# Substitutions in a minibinder directed at a DUF600 family protein

The starting design was a 63-residue minibinder that lay with its fourth strand paired against a strand of its target, a DUF600 family protein. All structures and binding effects described here were predicted computationally, and none is an experimental result.

Target sequence: MPDQAPYIEEAVRGLVRVAPEHWSQLTFTVSSTVDYSSQFLEVLLSDGSTTAAFAPITVTDAMDDLRHAMHVPGRGTWFTATLTVDRSSSHSIEFDYDSEPEFVPPPSPASFALDQEHFPRDDDHLPEWLRAKLAEAGDQAEPE

Starting design: SFVDPDLGITIIVREKDKALYGMVAVLGFQFLYKQKGPTDEKARKEFLQPQIDWAKDFARKNQ

Predicted complex (target, then binder):
């Protein structure tokens, strides 16, 4: 059971470092494969309004490391993580292993095939959307 | 990099440690993308173009 705390704490520190004045809550959503990620940081301000910010690259890299650390043999790793940070110094994180990530723009199907190579899922742990991506990648792959 | 002042889009592509990072600002939203792998001109073009296409579509639908 890998220790998640160092990666999560690195991410929290990075998000707080870039948070605008008067922030009250940060909501950071990242979706990833082994070679592609997309992310969005939403900031709730003390007046109830929201804004966005760019998370530091170090947060992205910490989440990549966390994703690798949370690999479960035969069951892959998560596709989407949501990290919520309250100014009161608490945080929570949720991981989604099986729902189709909402990449915008989406990566090529080859990215999911590469992810299956690095983080293999047994057949009974392949969601239908992932089977479809892997099938599409096989159809697009050409012998060299 | 890419700028469309009429649609309010700015995209900056940065290379670091064999990865490309795309920083997309559109309609007050900010998205960051990371792609590990090749960083040559072909890879940069293939990385950038979908972000351009998506951002234009997003801006048009939300204005």

Binder Leu32, Lys34 and Lys36 formed backbone hydrogen bonds with target Gln39, Ser37 and Asp35, respectively. The intervening binder residues Phe31, Tyr33 and Gln35 rested on target Phe40, Ser38 and Tyr36, and binder Phe29 also met target Phe40.

Three patches surrounded this pairing. On a target helix, Ile57 contacted binder Arg14 and Tyr21, while Asp61 and Asp64 formed salt bridges with binder Lys34. The target loop from Ala52 to Phe54 met binder Met23 and Gln30. Another target loop, bearing Val104 and Pro105, lay against binder Tyr33 and the binder's helical residues Pro50, Gln51 and Trp54.

Each variant was made from, and compared with, the best design so far, termed the incumbent.

## Gln30Lys

Under the Gln30Lys variant, interaction with the target was predicted to be strongly favored, and this design became the incumbent. On strand 4, glutamine had lain against target Ala52, Ala53 and Phe54 and hydrogen bonded to the Phe54 backbone. Lysine kept those neighbors without the bond. Its positive charge may suit this acidic target, although no new contact accounted for the gain.

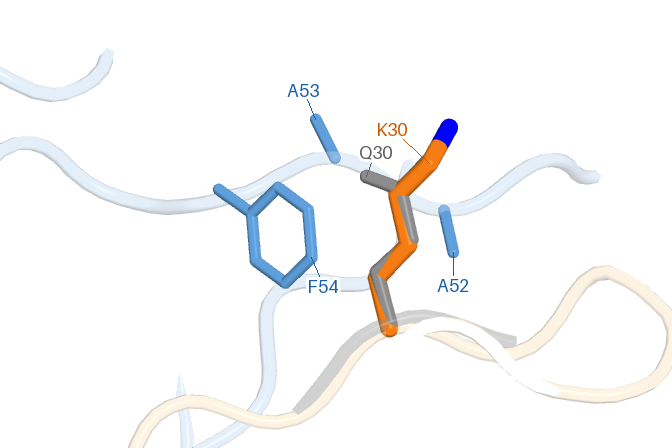
Gln30Lys, with the old side chain in gray, the new one in orange, and target Ala52, Ala53 and Phe54 in blue. These views use one predicted model apiece and draw its polar contacts as dashes; some don't hold up in repeat predictions, and the text doesn't count them.

## Tyr33Trp

Much weaker binding was computed for Tyr33Trp, and the incumbent stood. Tryptophan preserved the tyrosine's contacts with target Ser38, Val104 and Pro105, including the hydrogen bond to the Val104 backbone, and also reached target Tyr36. The larger ring may have been hard to accommodate between the target's strand and loop.

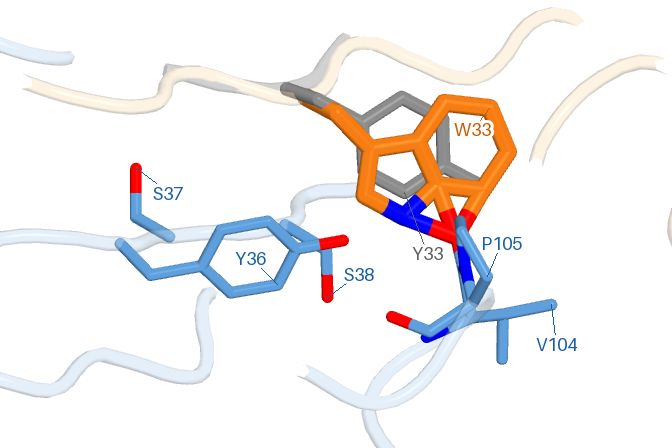
Tyr33Trp among target Tyr36, Ser37, Ser38, Val104 and Pro105.

## Lys36Tyr

The modelled effect of Lys36Tyr was highly unfavorable for binding, so lysine was retained. Both residues packed against target Asp35 and paired with its backbone, but the variant lost a hydrogen bond between binder Tyr21 and target Asp61. Removing a positive charge beside an aspartate plausibly contributed to the cost.

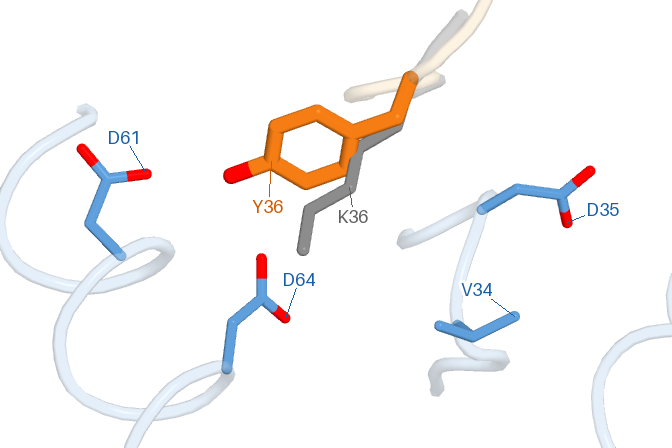
Lys36Tyr with target Val34, Asp35, Asp61 and Asp64.

## Leu32Tyr

Predicted affinity after Leu32Tyr was sharply reduced, and the substitution was dropped. Tyrosine maintained the strand pairing and packing with target Gln39 and added contact with target Phe54, while a further hydrogen bond to Gln39 disappeared. A bulky, more polar ring may have fitted the paired strands less well than leucine.

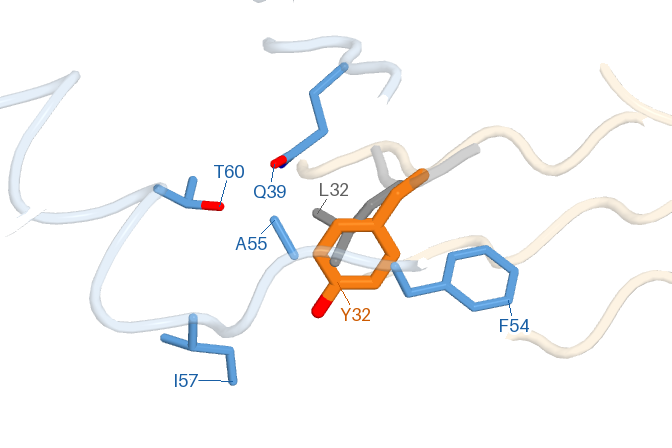
Leu32Tyr with target Gln39, Phe54, Ala55, Ile57 and Thr60.

## Lys30Met

Once Lys30Met was introduced, the modelled interaction weakened, leaving the incumbent in place. Methionine touched target Ala52, Ala53 and Phe54, as lysine had. Because it is similarly long and flexible but neutral, the comparison suggested a contribution from the lysine's charge.

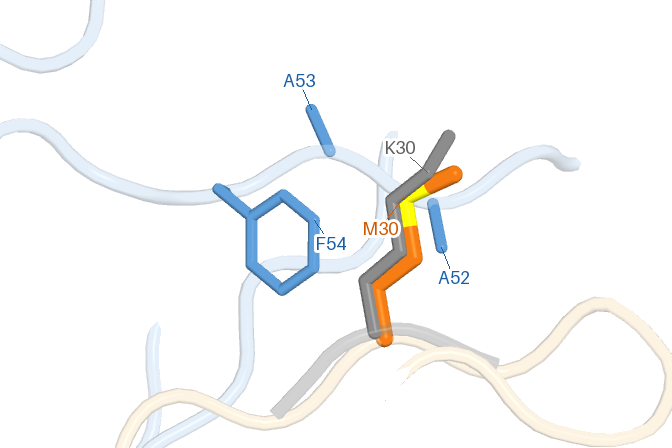
Lys30Met beside target Ala52, Ala53 and Phe54.

## Lys30Leu

With Lys30Leu, interaction with the target was predicted to be disfavored, and lysine again stayed. Leucine met the same target loop residues, but binder Tyr21 lost its hydrogen bond to target Asp61. Hydrophobic contact with this loop appeared insufficient to replace lysine.

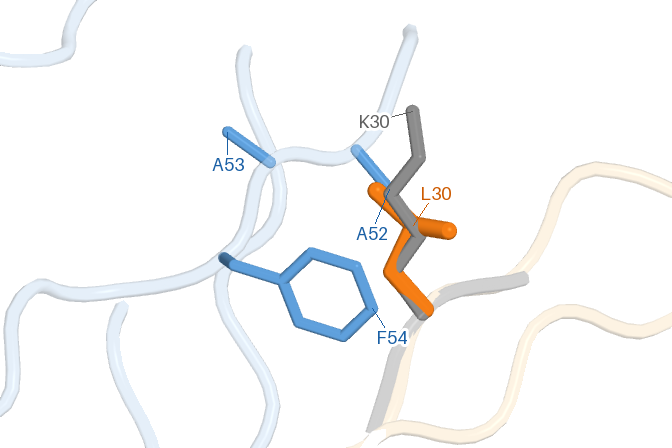
Lys30Leu beside target Ala52, Ala53 and Phe54.

## Lys34Glu

The calculation for Lys34Glu gave far weaker binding, and the variant was set aside. Lysine had rested on target Thr60 and formed salt bridges with target Asp61 and Asp64. Glutamate kept only the backbone bond to target Ser37 and placed a negative charge near Asp64, making repulsion a likely cause. The bond from binder Tyr21 to target Asp61 was also lost.

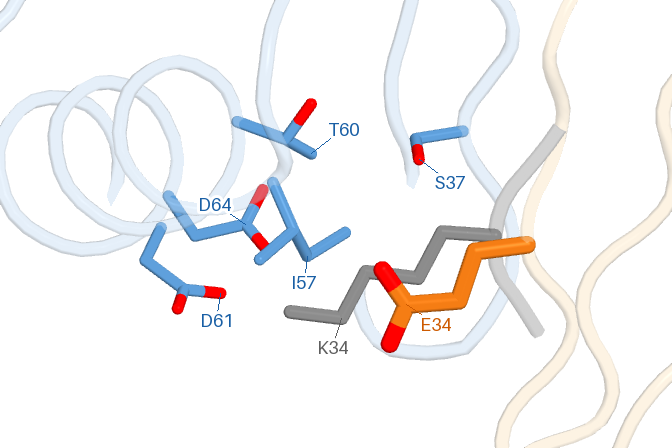
Lys34Glu with target Ser37, Ile57, Thr60, Asp61 and Asp64.

## Phe47Asp

Phe47Asp had a strongly unfavorable predicted effect on binding and was not kept. The phenylalanine, on the binder's helix, had only grazed target Tyr36. The variant could not be placed reliably on the target, so its contacts were unknown. One possibility is that the ring supported the binder's own fold in a way that a small, charged residue could not.

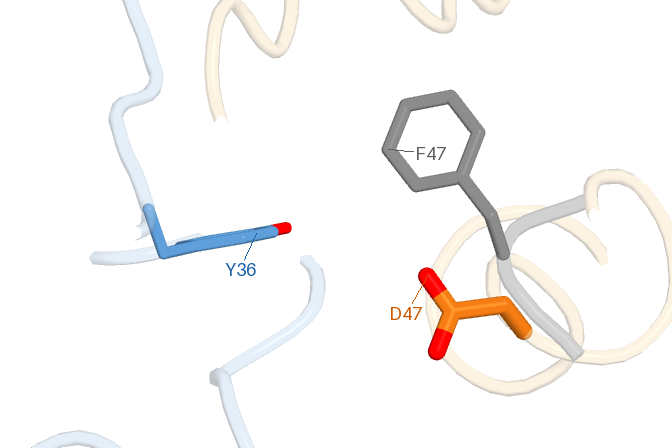
Phe47Asp superimposed on the earlier design's pose, with target Tyr36.

## Gln35Arg

Computed affinity after Gln35Arg was essentially unchanged, and glutamine remained. Both side chains extended from strand 4 to lie against target Tyr36. Arginine gained no salt bridge, which suggested that extra positive charge was not useful at every position.

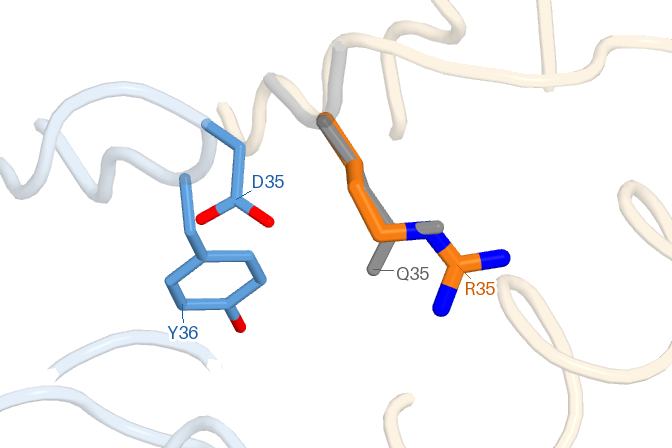
Gln35Arg beside target Asp35 and Tyr36.

## Arg14Thr

When Arg14Thr was introduced, the predicted interaction persisted almost unaltered, and the incumbent was retained. Arginine on strand 2 had leaned on target Ile57, whereas the shorter threonine made no lasting contact with the target. The arginine's contact therefore seemed to bring little net benefit.

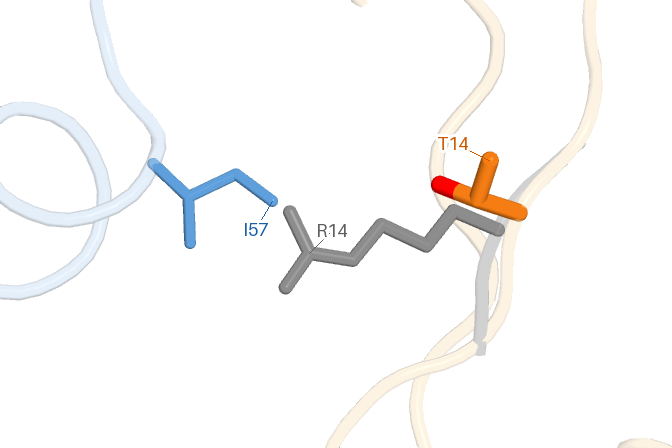
Arg14Thr with target Ile57.

## Ala25Met

Under Ala25Met, the modelled interaction was largely unaffected, so alanine was kept. Alanine on strand 3 had scarcely reached target Phe54, and methionine extended far enough to pack against it. That ring already met binder Met23 and Lys30, perhaps leaving little to gain from further coverage.

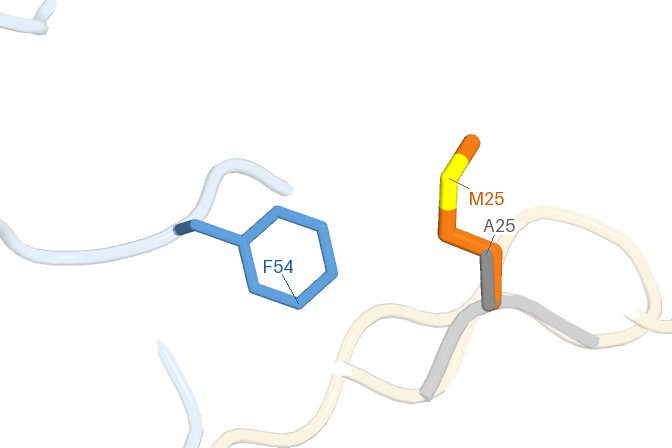
Ala25Met with target Phe54.

## Arg14Phe

Tighter binding was computed for Arg14Phe, which joined Lys30 in the new incumbent. Like arginine, phenylalanine contacted target Ile57. A nonpolar ring probably covered this aliphatic side chain more effectively than either a flexible, charged arginine or a short threonine.

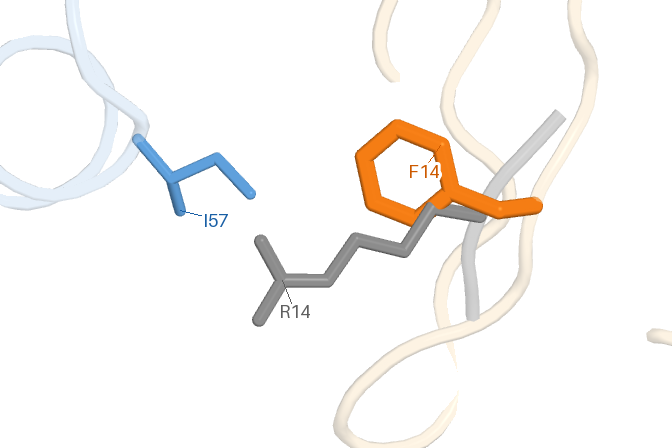
Arg14Phe with target Ile57.

## Lys34Arg

The predicted effect of Lys34Arg was about neutral for binding, and it was not carried forward. Arginine preserved the backbone bond to target Ser37 and the salt bridges with target Asp61 and Asp64, but gave up packing on target Thr60. Either basic residue appeared compatible with this acidic patch.

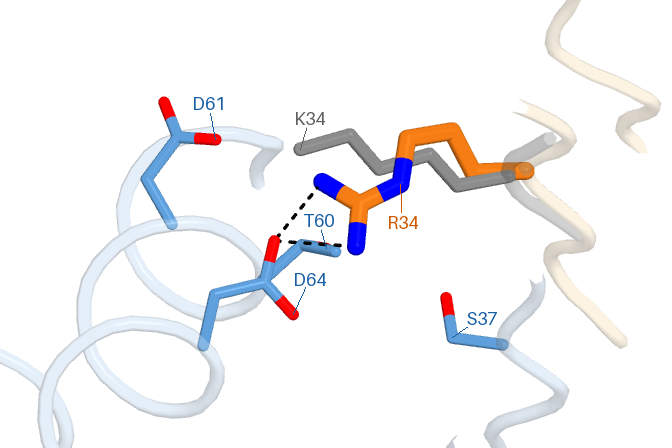
Lys34Arg with target Ser37, Thr60, Asp61 and Asp64.

## Pro50Ser

Modelled affinity after Pro50Ser was reduced, so proline stayed in the binder's helix. Its ring had rested against target Pro105, while serine found no stable partner on the target. Binder Gln51 also lost contact with Pro105, and a salt bridge that the incumbent made between binder Lys36 and target Asp64 disappeared. The small polar residue may have loosened the seating of the helix.

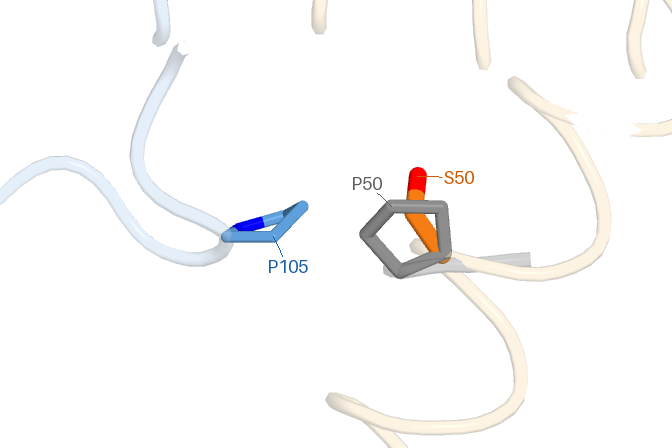
Pro50Ser with target Pro105.

## Lys30Gly

Introducing Lys30Gly weakened the predicted interaction, and the incumbent stood. Lacking a side chain, glycine only brushed target Ala52 to Phe54, where lysine had packed, and target Gln39 to Leu41. The salt bridge from binder Lys36 to target Asp64 was lost as well. Reduced packing, lost charge and a more flexible strand could each have contributed.

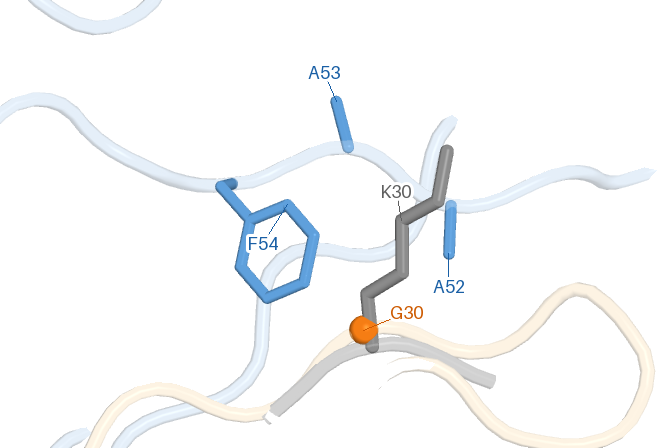
Lys30Gly beside target Ala52, Ala53 and Phe54.

## Lys30Trp

In the Lys30Trp variant, interaction was predicted to be heavily disfavored, and lysine was retained. Tryptophan contacted target Ala52 and Phe54 but no longer Ala53. The rigid, uncharged ring presumably followed this loop less well than the slender lysine.

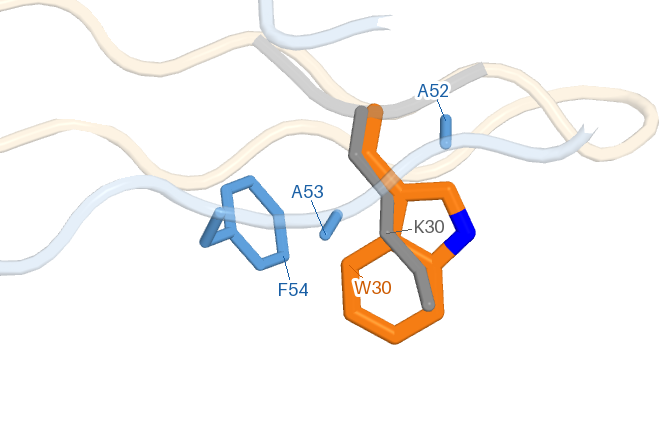
Lys30Trp beside target Ala52, Ala53 and Phe54.

## Tyr33Ile

Tyr33Ile was computed to bind more tightly and became the incumbent, retaining Phe14 and Lys30. Isoleucine kept contact with target Pro105 and gained target Tyr36, while giving up target Ser38 and Val104, including the hydrogen bond. Binder Phe31 now reached Val104. A compact, β-branched residue may have suited the strand and left room for this neighbor, consistent with the poor result for the bulkier tryptophan.

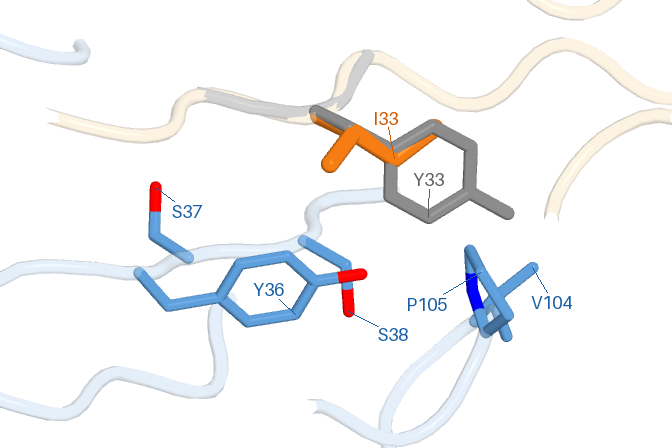
Tyr33Ile among target Tyr36, Ser37, Ser38, Val104 and Pro105.

## Lys34Thr

Lys34Thr was roughly neutral for predicted binding, and lysine remained. Threonine held the backbone bond to target Ser37 but lost the contact with target Thr60 and the salt bridges to target Asp61 and Asp64. Those bridges thus appeared dispensable, possibly offset by threonine's preference for strands. The glutamate penalty more likely reflected repulsion than lost attraction.

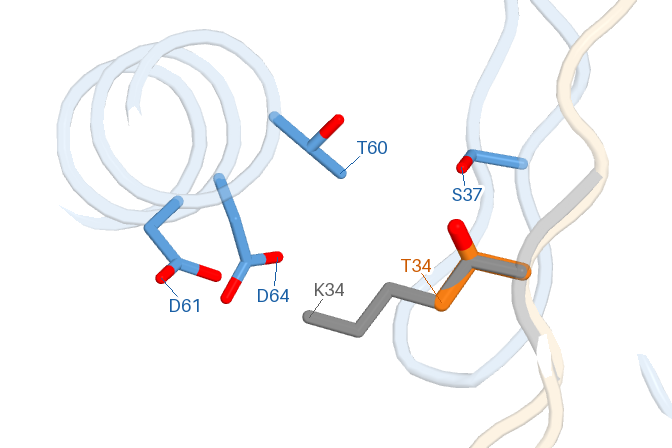
Lys34Thr with target Ser37, Thr60, Asp61 and Asp64.

## Phe29Ile

Expected affinity after Phe29Ile was little changed, and the substitution was not adopted. In the incumbent, this strand 4 phenylalanine made only glancing contact with target Ala52, and isoleucine made no persistent contact. There was apparently little to lose here.

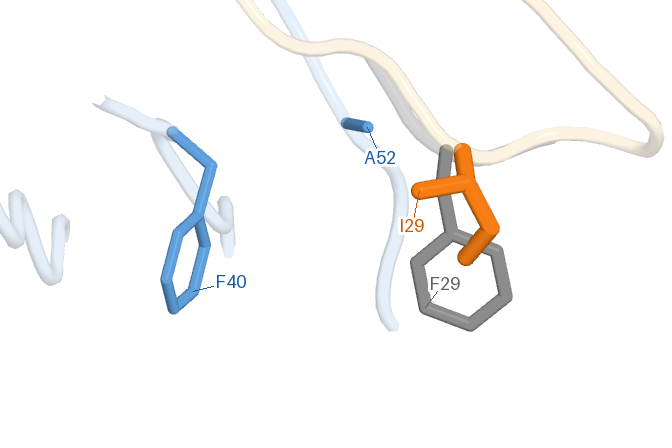
Phe29Ile with target Phe40 and Ala52.

## The design carrying Arg14Phe, Gln30Lys and Tyr33Ile

The best design overall combined Arg14Phe, Gln30Lys and Tyr33Ile. It ranked far above the starting design in predicted binding, and its interface was modelled with confidence.

Final design: SFVDPDLGITIIVFEKDKALYGMVAVLGFKFLIKQKGPTDEKARKEFLQPQIDWAKDFARKNQ

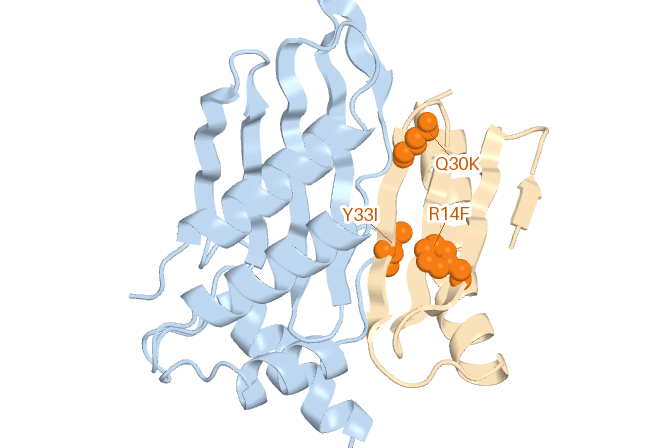
The whole final complex, with the target in pale blue, the binder in pale orange, and side chains that differ from the start as orange spheres.

## What the predictions favored against this target

The favored interface was built on strand pairing, with binder positions 32, 34 and 36 bonded to the backbone of target Gln39, Ser37 and Asp35. Around it, the predictions favored nonpolar binder side chains of suitable size: Phe14 on target Ile57, Ile33 on target Tyr36 and Pro105, and Pro50 on target Pro105. Binder Tyr21, Met23, Phe31, Gln51 and Trp54 added packing but were not varied.

Lysine was preferred to every alternative tried at binder position 30, and to tyrosine at 36. Position 34 accepted lysine, arginine or threonine, and the substitutions tried at 25, 29 and 35 made little difference.

The predictions disfavored a negative charge at binder position 34, facing target Asp61 and Asp64, and the replacement of binder Phe47 with aspartate. They also disfavored tryptophan at binder positions 30 and 33 and tyrosine at 32, even where the larger ring touched more of the target.